Client: The target is adenylate kinase.

Target sequence: MMRLVFLGPPGAGKGTQAKILSESLNIPHISTGDIFRYNIENKTELGREASEFMNRGFLVPDKITNAMVLNRLSMDDCKNGYILDGYPRTINQAEFLDSMQEINHAVYFYLRDEIAIERLMSRAKQESRSDDSPEVIKNRLQVYKEQTQPLINYYKERGTLLEIDAGAGITMISKDVRRALKLS

Starting minibinder: MKTIKEMLIEAVDRLTPMENVKTNGKVGGGVITDEGFFYSAEDIKAAKMSKDELFDMFADLNAAVQ

Consultant: Every structure and outcome here is computed, and none rests on a measurement.

Client: Do F55M and V65L leave the target bound more firmly than the starting design does?

Consultant: No, less firmly in the prediction, so the start remains our baseline. In the binder's third helix, Met55 keeps phenylalanine's contacts with target Phe36, Arg37 and Ile40 but trades Gly33 for Met54. Leu65 meets target Leu59 as valine does. The patch may prefer an aromatic ring, though either mutation could be responsible.

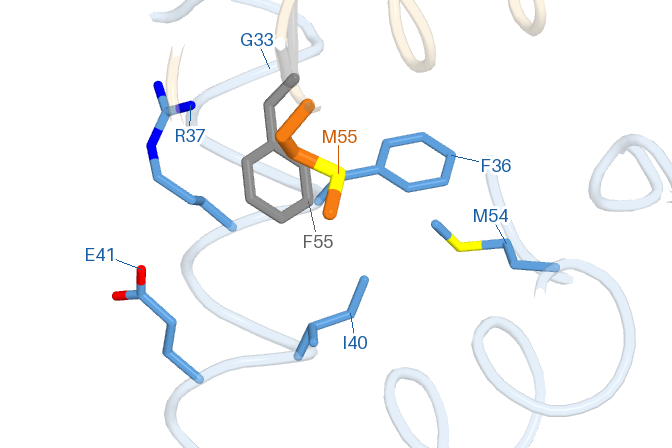
F55M near target Phe36, Arg37, Ile40 and Met54, with the old side chain gray, the new one orange and target residues blue. Here and below, any dashes link polar atoms that lie close in one sampled model; only those that persist from model to model count as bonds in the text.

Client: Is the M7L candidate a stronger or weaker binder than the baseline?

Consultant: Weaker, as predicted. Leu7, in the first helix, touches target Asn55 as well as Met54, but binder Lys2 stops resting against Asn55, and binder Arg14 loses its hydrogen bonds to the target backbone. The branched side chain may seat this helix differently.

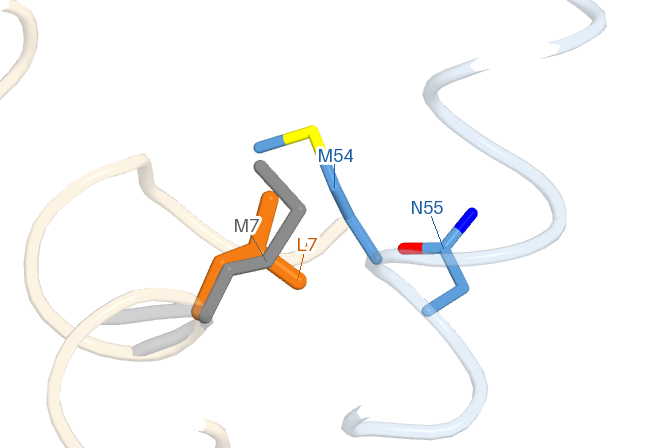
M7L beside target Met54 and Asn55.

Client: Suppose someone swaps in F37M and Q66I. Is that an upgrade?

Consultant: No, more of a wash for predicted binding, so neither is kept. On the second strand, Met37 preserves contact with target Arg123, Ala124 and Arg129 but loses Glu127. Ile66, at the binder's tip, gives up target Asp62 and a hydrogen bond to Val60, reaching Gln147 instead.

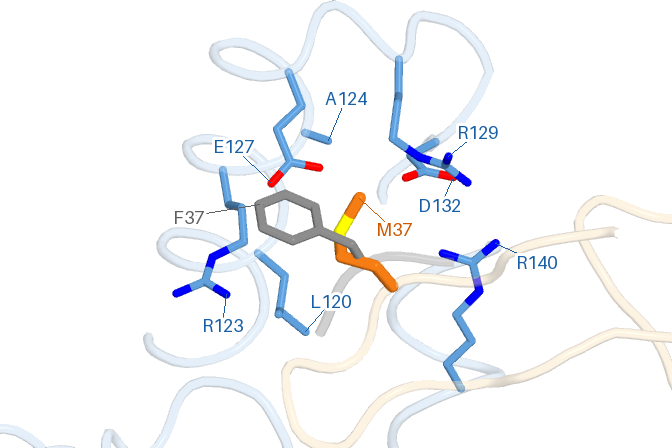
F37M among target Arg123, Ala124, Glu127 and Arg129.

Client: In what direction, if any, do E19Y and F55Y move binding?

Consultant: Upward in the prediction, and both join the baseline. Tyr55 retains the ring's contacts with target Gly33, Phe36, Arg37 and Ile40, while its hydroxyl adds a hydrogen bond to Glu41. Position 19, in the first helix, has no lasting target contact before or after. Tyr55 is thus the likelier contributor, although the two are not separated.

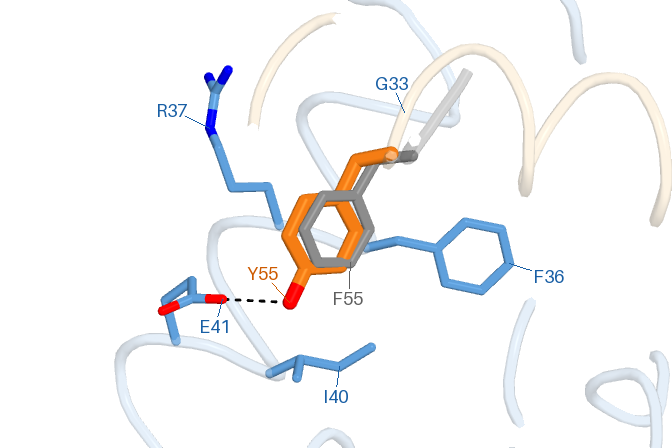
F55Y with target Gly33, Phe36, Arg37, Ile40 and Glu41.

Client: I'm curious whether V21I with A59M holds the target more firmly.

Consultant: No, the predicted hold is far less firm. Loop residue 21 stays clear of the target. Met59, in the third helix, meets target Thr32 and Phe36 just as alanine does, while binder Ile32 and Asp34 lose contacts with target Pro10 and Gly11. Extra bulk in a snug spot may lever the binder away.

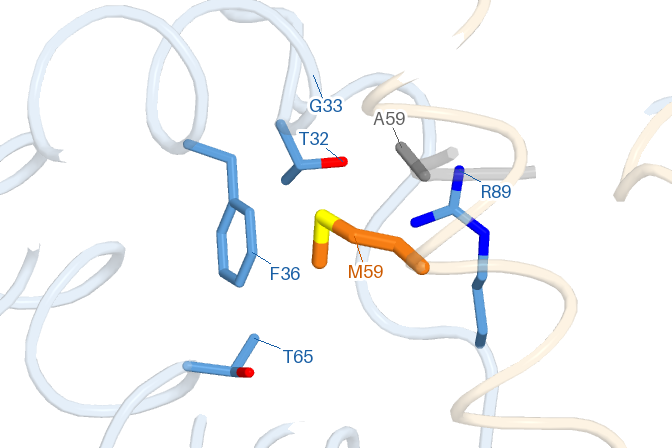
A59M near target Thr32, Phe36 and Arg89.

Client: Does N62Y with A64S make a stronger or weaker binder?

Consultant: Weaker, as modelled. Both sit in the third helix, where position 64 only grazes the target either way. Tyr62 reaches target Phe36 but loses asparagine's hydrogen bond to the Val60 backbone. The binder shifts, and its Phe58 leaves target Phe36, Leu59 and Val60, suggesting that the new ring displaces an existing one.

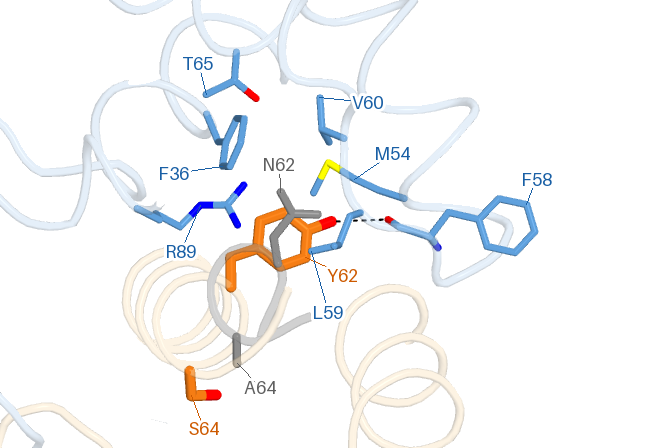
N62Y and A64S with target Phe36, Phe58, Leu59, Val60 and Arg89.

Client: Would A11G be an upgrade for binding?

Consultant: No, a predicted downgrade. Ala11, in the first helix, brushes target Gly57 and Leu59, whereas glycine brushes only Gly57. Binder Phe58 and Leu61 also lose target Leu59. The methyl group may support that hydrophobic cluster, and glycine tends to loosen helices.

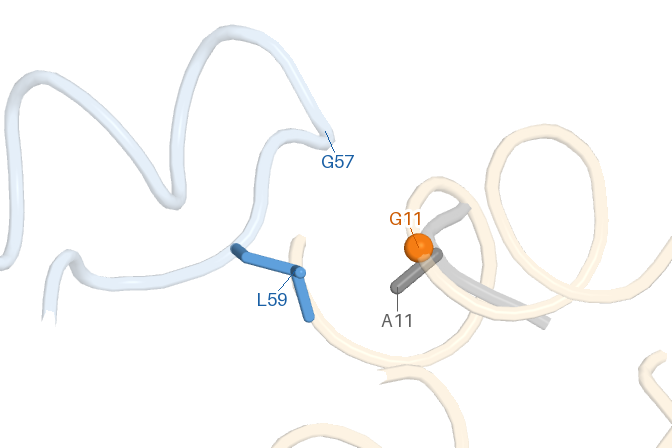
A11G beside target Gly57 and Leu59.

Client: Which way, if any, do M7F and F37E move binding?

Consultant: Sharply downward in the prediction. Baseline Met7 lies against target Met54 and Asn55, and binder Phe37 against target Arg123 and Glu127. The candidate cannot be placed reliably on the target, so there are no new contacts to explain the drop.

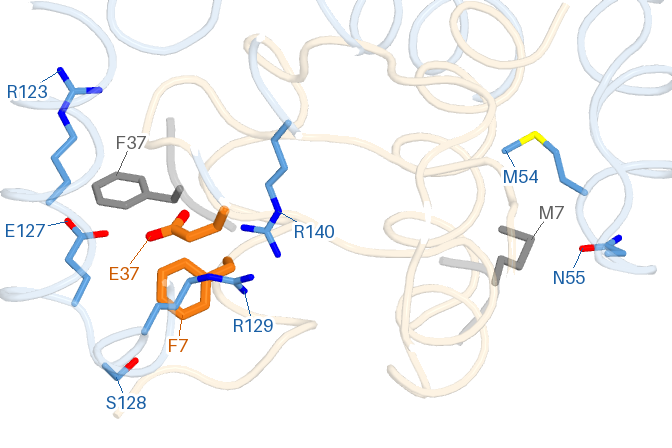
F37E and M7F with target Met54, Asn55, Arg123 and Glu127.

Client: Is the target bound more firmly with M7H and R14Y?

Consultant: No, less firmly, the prediction says. His7 adds hydrogen bonds to target Asn55 and the Met54 backbone. Farther along the same helix, however, Arg14 leans on target Phe58, while Tyr14 finds no steady partner. That loss may outweigh the new bonds.

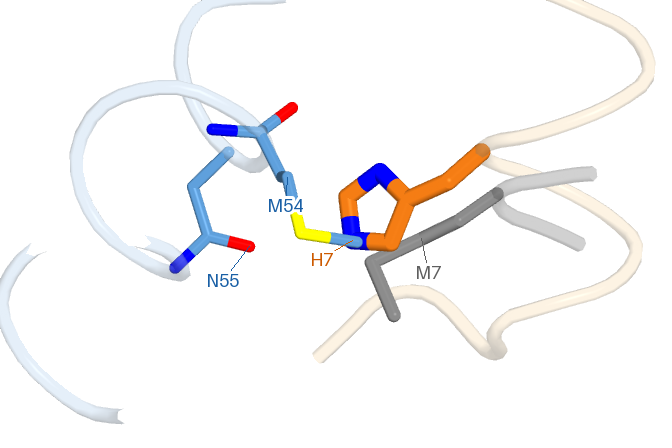
M7H beside target Met54 and Asn55.

Client: Is the candidate with M7L and F37Y stronger or weaker?

Consultant: Weaker in predicted binding. Leu7 keeps methionine's partners, and Tyr37 hydrogen-bonds to target Arg123 while exchanging Glu127 for Arg129. Meanwhile binder Asp34 loses its backbone hydrogen bond with target Gly11, and binder Lys2 its packing against target Asn55. The local gain may not cover those costs.

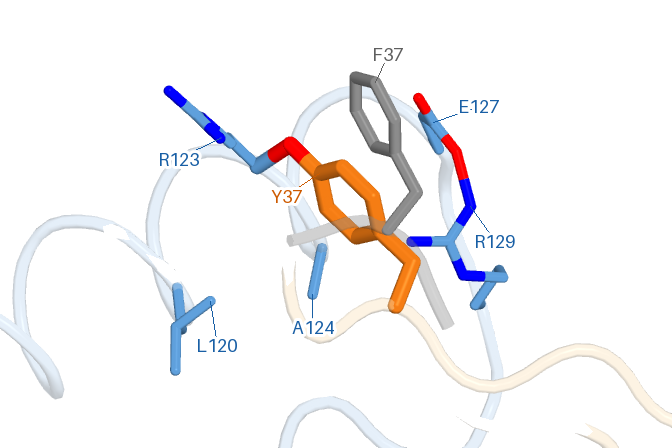
F37Y among target Arg123, Glu127 and Arg129.

Client: Suppose D34E and N62D go in. Is that an upgrade?

Consultant: No, a computed downgrade. In the binder's loop, Glu34 keeps the salt bridge to target Lys14 but also stays near the like charge of Asp85. Binder Asp62 gains a salt bridge to target Arg89 and gives up both packing and hydrogen bonding with Val60. Tyr62 also forfeits that bond, hinting that asparagine's amide, a hydrogen-bond donor, matters here.

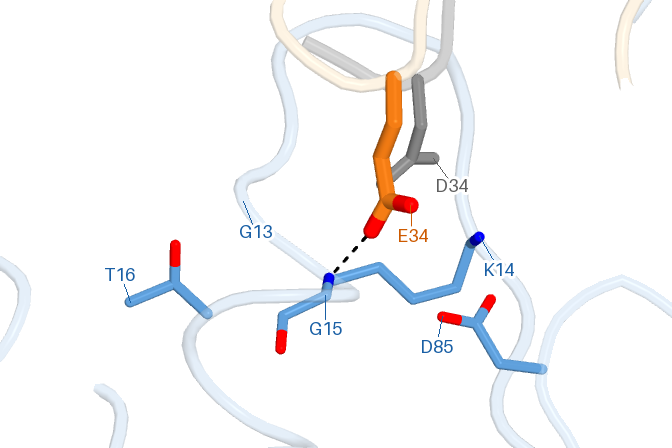
D34E near target Lys14, Gly15 and Asp85.

Client: In what direction, if any, do F37K and A63S move binding?

Consultant: Predicted binding stays put, and so does the baseline. Lys37 replaces the ring's contact with target Arg123 by a salt bridge to Glu127, plausibly an even trade. Ser63, in the third helix, rests against target Arg89 as alanine does.

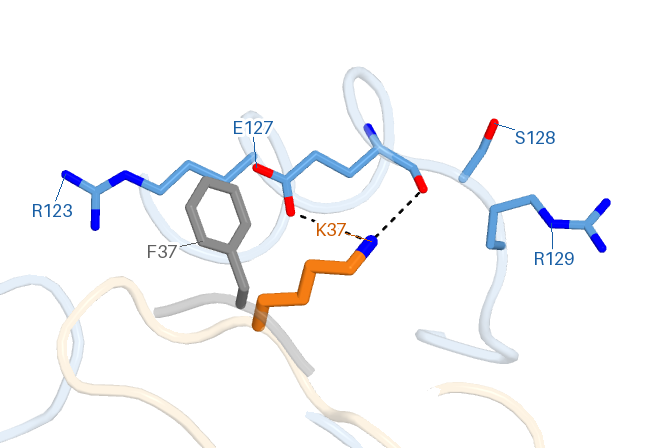
F37K near target Arg123 and Glu127.

Client: I'd appreciate your insight on M7L with F37H. Is the target held more firmly?

Consultant: Yes, more firmly in the prediction, and both are carried forward. The binder repositions: Leu7 keeps only target Met54, and His37 merely skims target Pro10 and Arg140. Binder Ile32 gains target Asn139 and Val143, and binder Asp34 forms a salt bridge with target Arg89. Since M7L fares worse with Tyr37, histidine makes the difference between those two candidates, perhaps by permitting this arrangement.

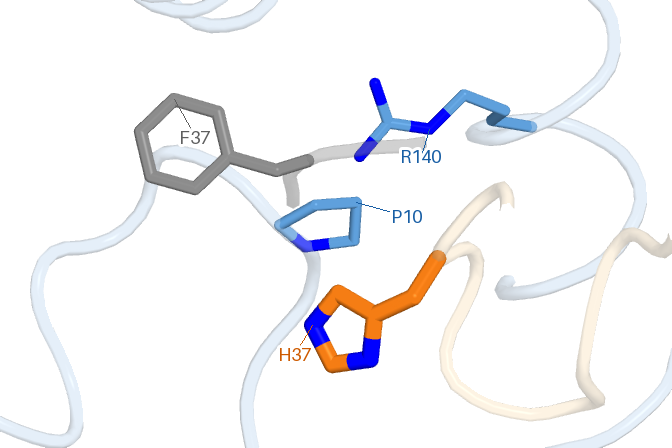
F37H with target Pro10 and Arg140, the old binder laid onto the new pose.

Client: Does E35D give a stronger or weaker binder than this baseline?

Consultant: Far weaker, as modelled. Glu35, in a binder loop, forms salt bridges with target Lys14 and Arg89. Aspartate has the same charge but is one carbon shorter, and makes neither. The binder shifts, and its Ile32 leaves target Asn139 and Val143. Reach appears to matter as well as charge.

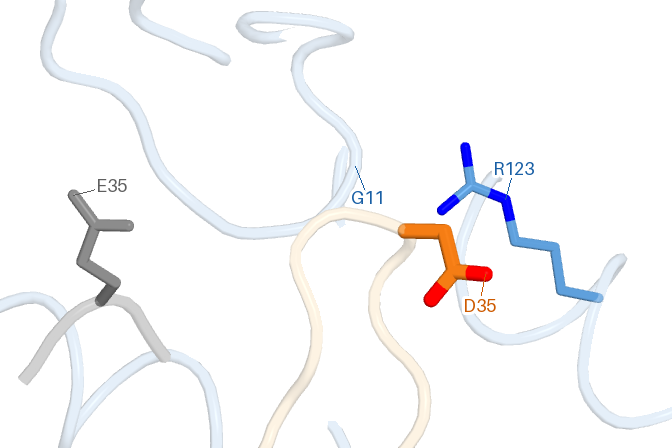
E35D with target Gly11 and Arg123, the old binder laid onto the new pose.

Client: Would swapping in G28N and F38V be an upgrade?

Consultant: No, a large predicted downgrade. On the second strand, Val38 keeps a backbone hydrogen bond to target Arg129 but loses the ring's contacts with Asp131 and Arg140. Loop residue Asn28 only grazes target Arg140, and the binder moves. Either the smaller surface at 38 or the loss of glycine's flexibility could be the cause.

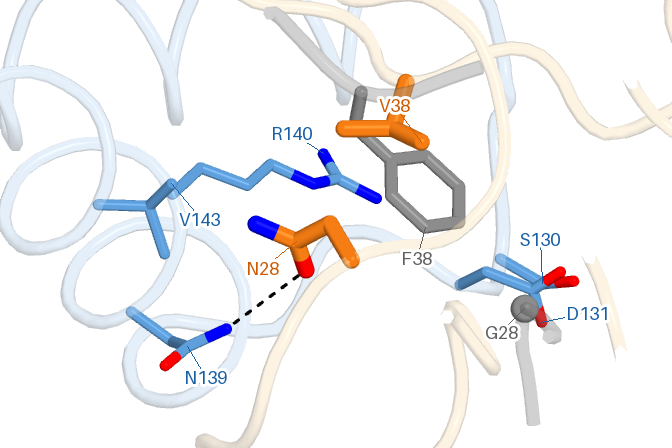
F38V and G28N near target Ser130, Asp131 and Arg140.

Client: Which way, if any, does L7F move binding?

Consultant: Steeply downward, by prediction. Leu7 sits against target Met54, whereas the Phe7 candidate has no dependable placement. This echoes M7F with F37E, but now phenylalanine alone suffices. Its ring may be too bulky, though no contacts are available to confirm that.

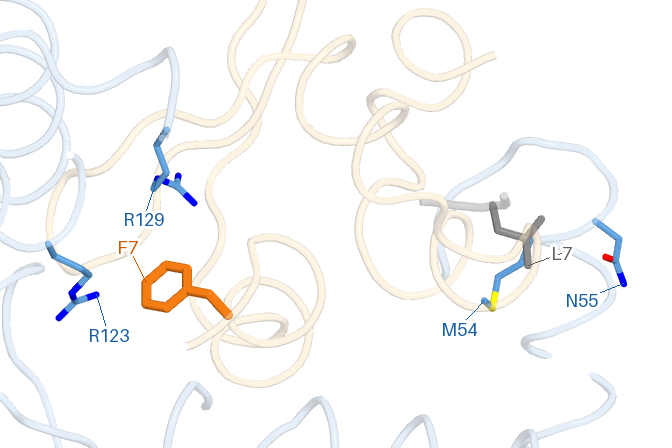
L7F with target Met54 and Asn55, the candidate laid onto the earlier design's pose.

Client: Does H37W leave the target bound more firmly?

Consultant: No, much less firmly in the model. Trp37 gains contact with target Arg123, but the binder shifts, pulling its Ile32 off target Asn139 and Arg140 and its Asp34 off target Gln147. The large indole may fit only at its neighbours' expense.

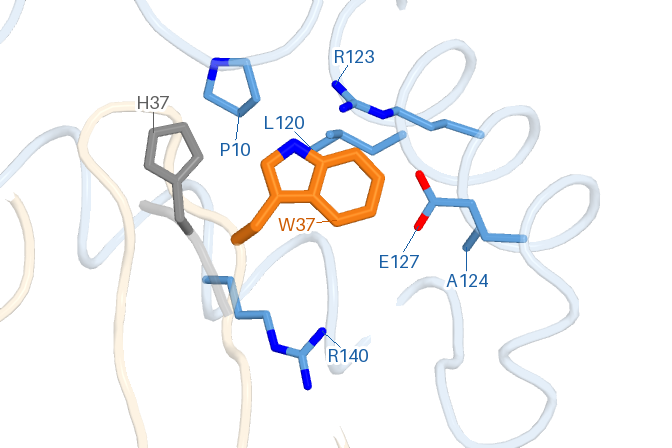
H37W among target Pro10, Arg123, Glu127 and Arg140.

Client: Is the A47G candidate stronger or weaker than the baseline?

Consultant: Far stronger in predicted binding, and the mutation is kept. Neither residue at this loop position makes steady target contact, so local contacts do not explain it. The binder resettles: its Ile4 gains target Ile40 and Glu41, and its Leu7 gains target Asn55, while its Ile32 leaves target Asn139 and Val143 and its Asp34 leaves target Arg89. Glycine may allow a turn that seats the helices better.

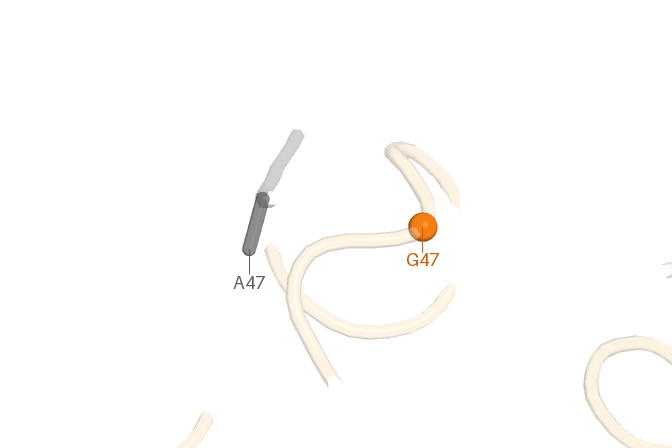
A47G with the old binder laid onto the new pose and no target residue near enough to draw.

Client: Which design comes out best overall?

Consultant: That one, carrying M7L, E19Y, F37H, A47G and F55Y. It is predicted to bind far better than the start, with a confidently modelled interface.

Final sequence: MKTIKELLIEAVDRLTPMYNVKTNGKVGGGVITDEGHFYSAEDIKAGKMSKDELYDMFADLNAAVQ

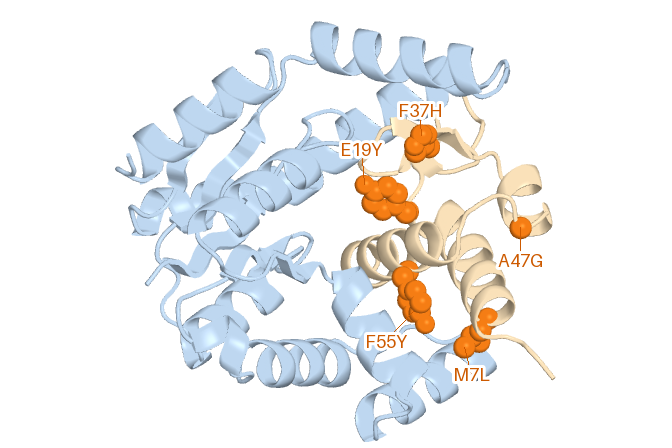
The final complex, with the target pale blue, the binder pale orange and side chains that differ from the start as orange spheres.

Client: What does this target want from a binder?

Consultant: The predictions favor a third helix that combines aromatic packing with well-placed polar groups. Tyr55 lies on target Phe36 and Arg37 and hydrogen-bonds to Glu41. Binder Phe58 covers target Phe36, Met54 and Val60, a small Ala59 fits against target Thr32, and Asn62 bonds to the target's Val60 backbone. Around them, binder Lys51, Asp52 and Asp60 pair with target Glu41, Arg37 and Arg89, respectively.

In the first helix, they favor aliphatic Ile4 and Leu7 against target Ile40 and Met54, though Leu7 comes out ahead only alongside His37. That histidine ends up against target Arg123, hydrogen-bonded to Glu127. Nearby, binder Asp34 pairs with target Lys14, binder Phe38 meets target Ser130, and binder Tyr19 and Ile32 rest on target Arg140. Away from the interface, glycine is favored at loop position 47.

The predictions argue against Phe7, Gly11, Asp35 and Trp37 in the binder, each seen as a single mutation. Met55, Met59, Val38 and replacements for Arg14 or Asn62 also look unfavorable, with less certainty because each comes with a second mutation. Overall, they favor side chains that add contacts without unseating the rest of the binder.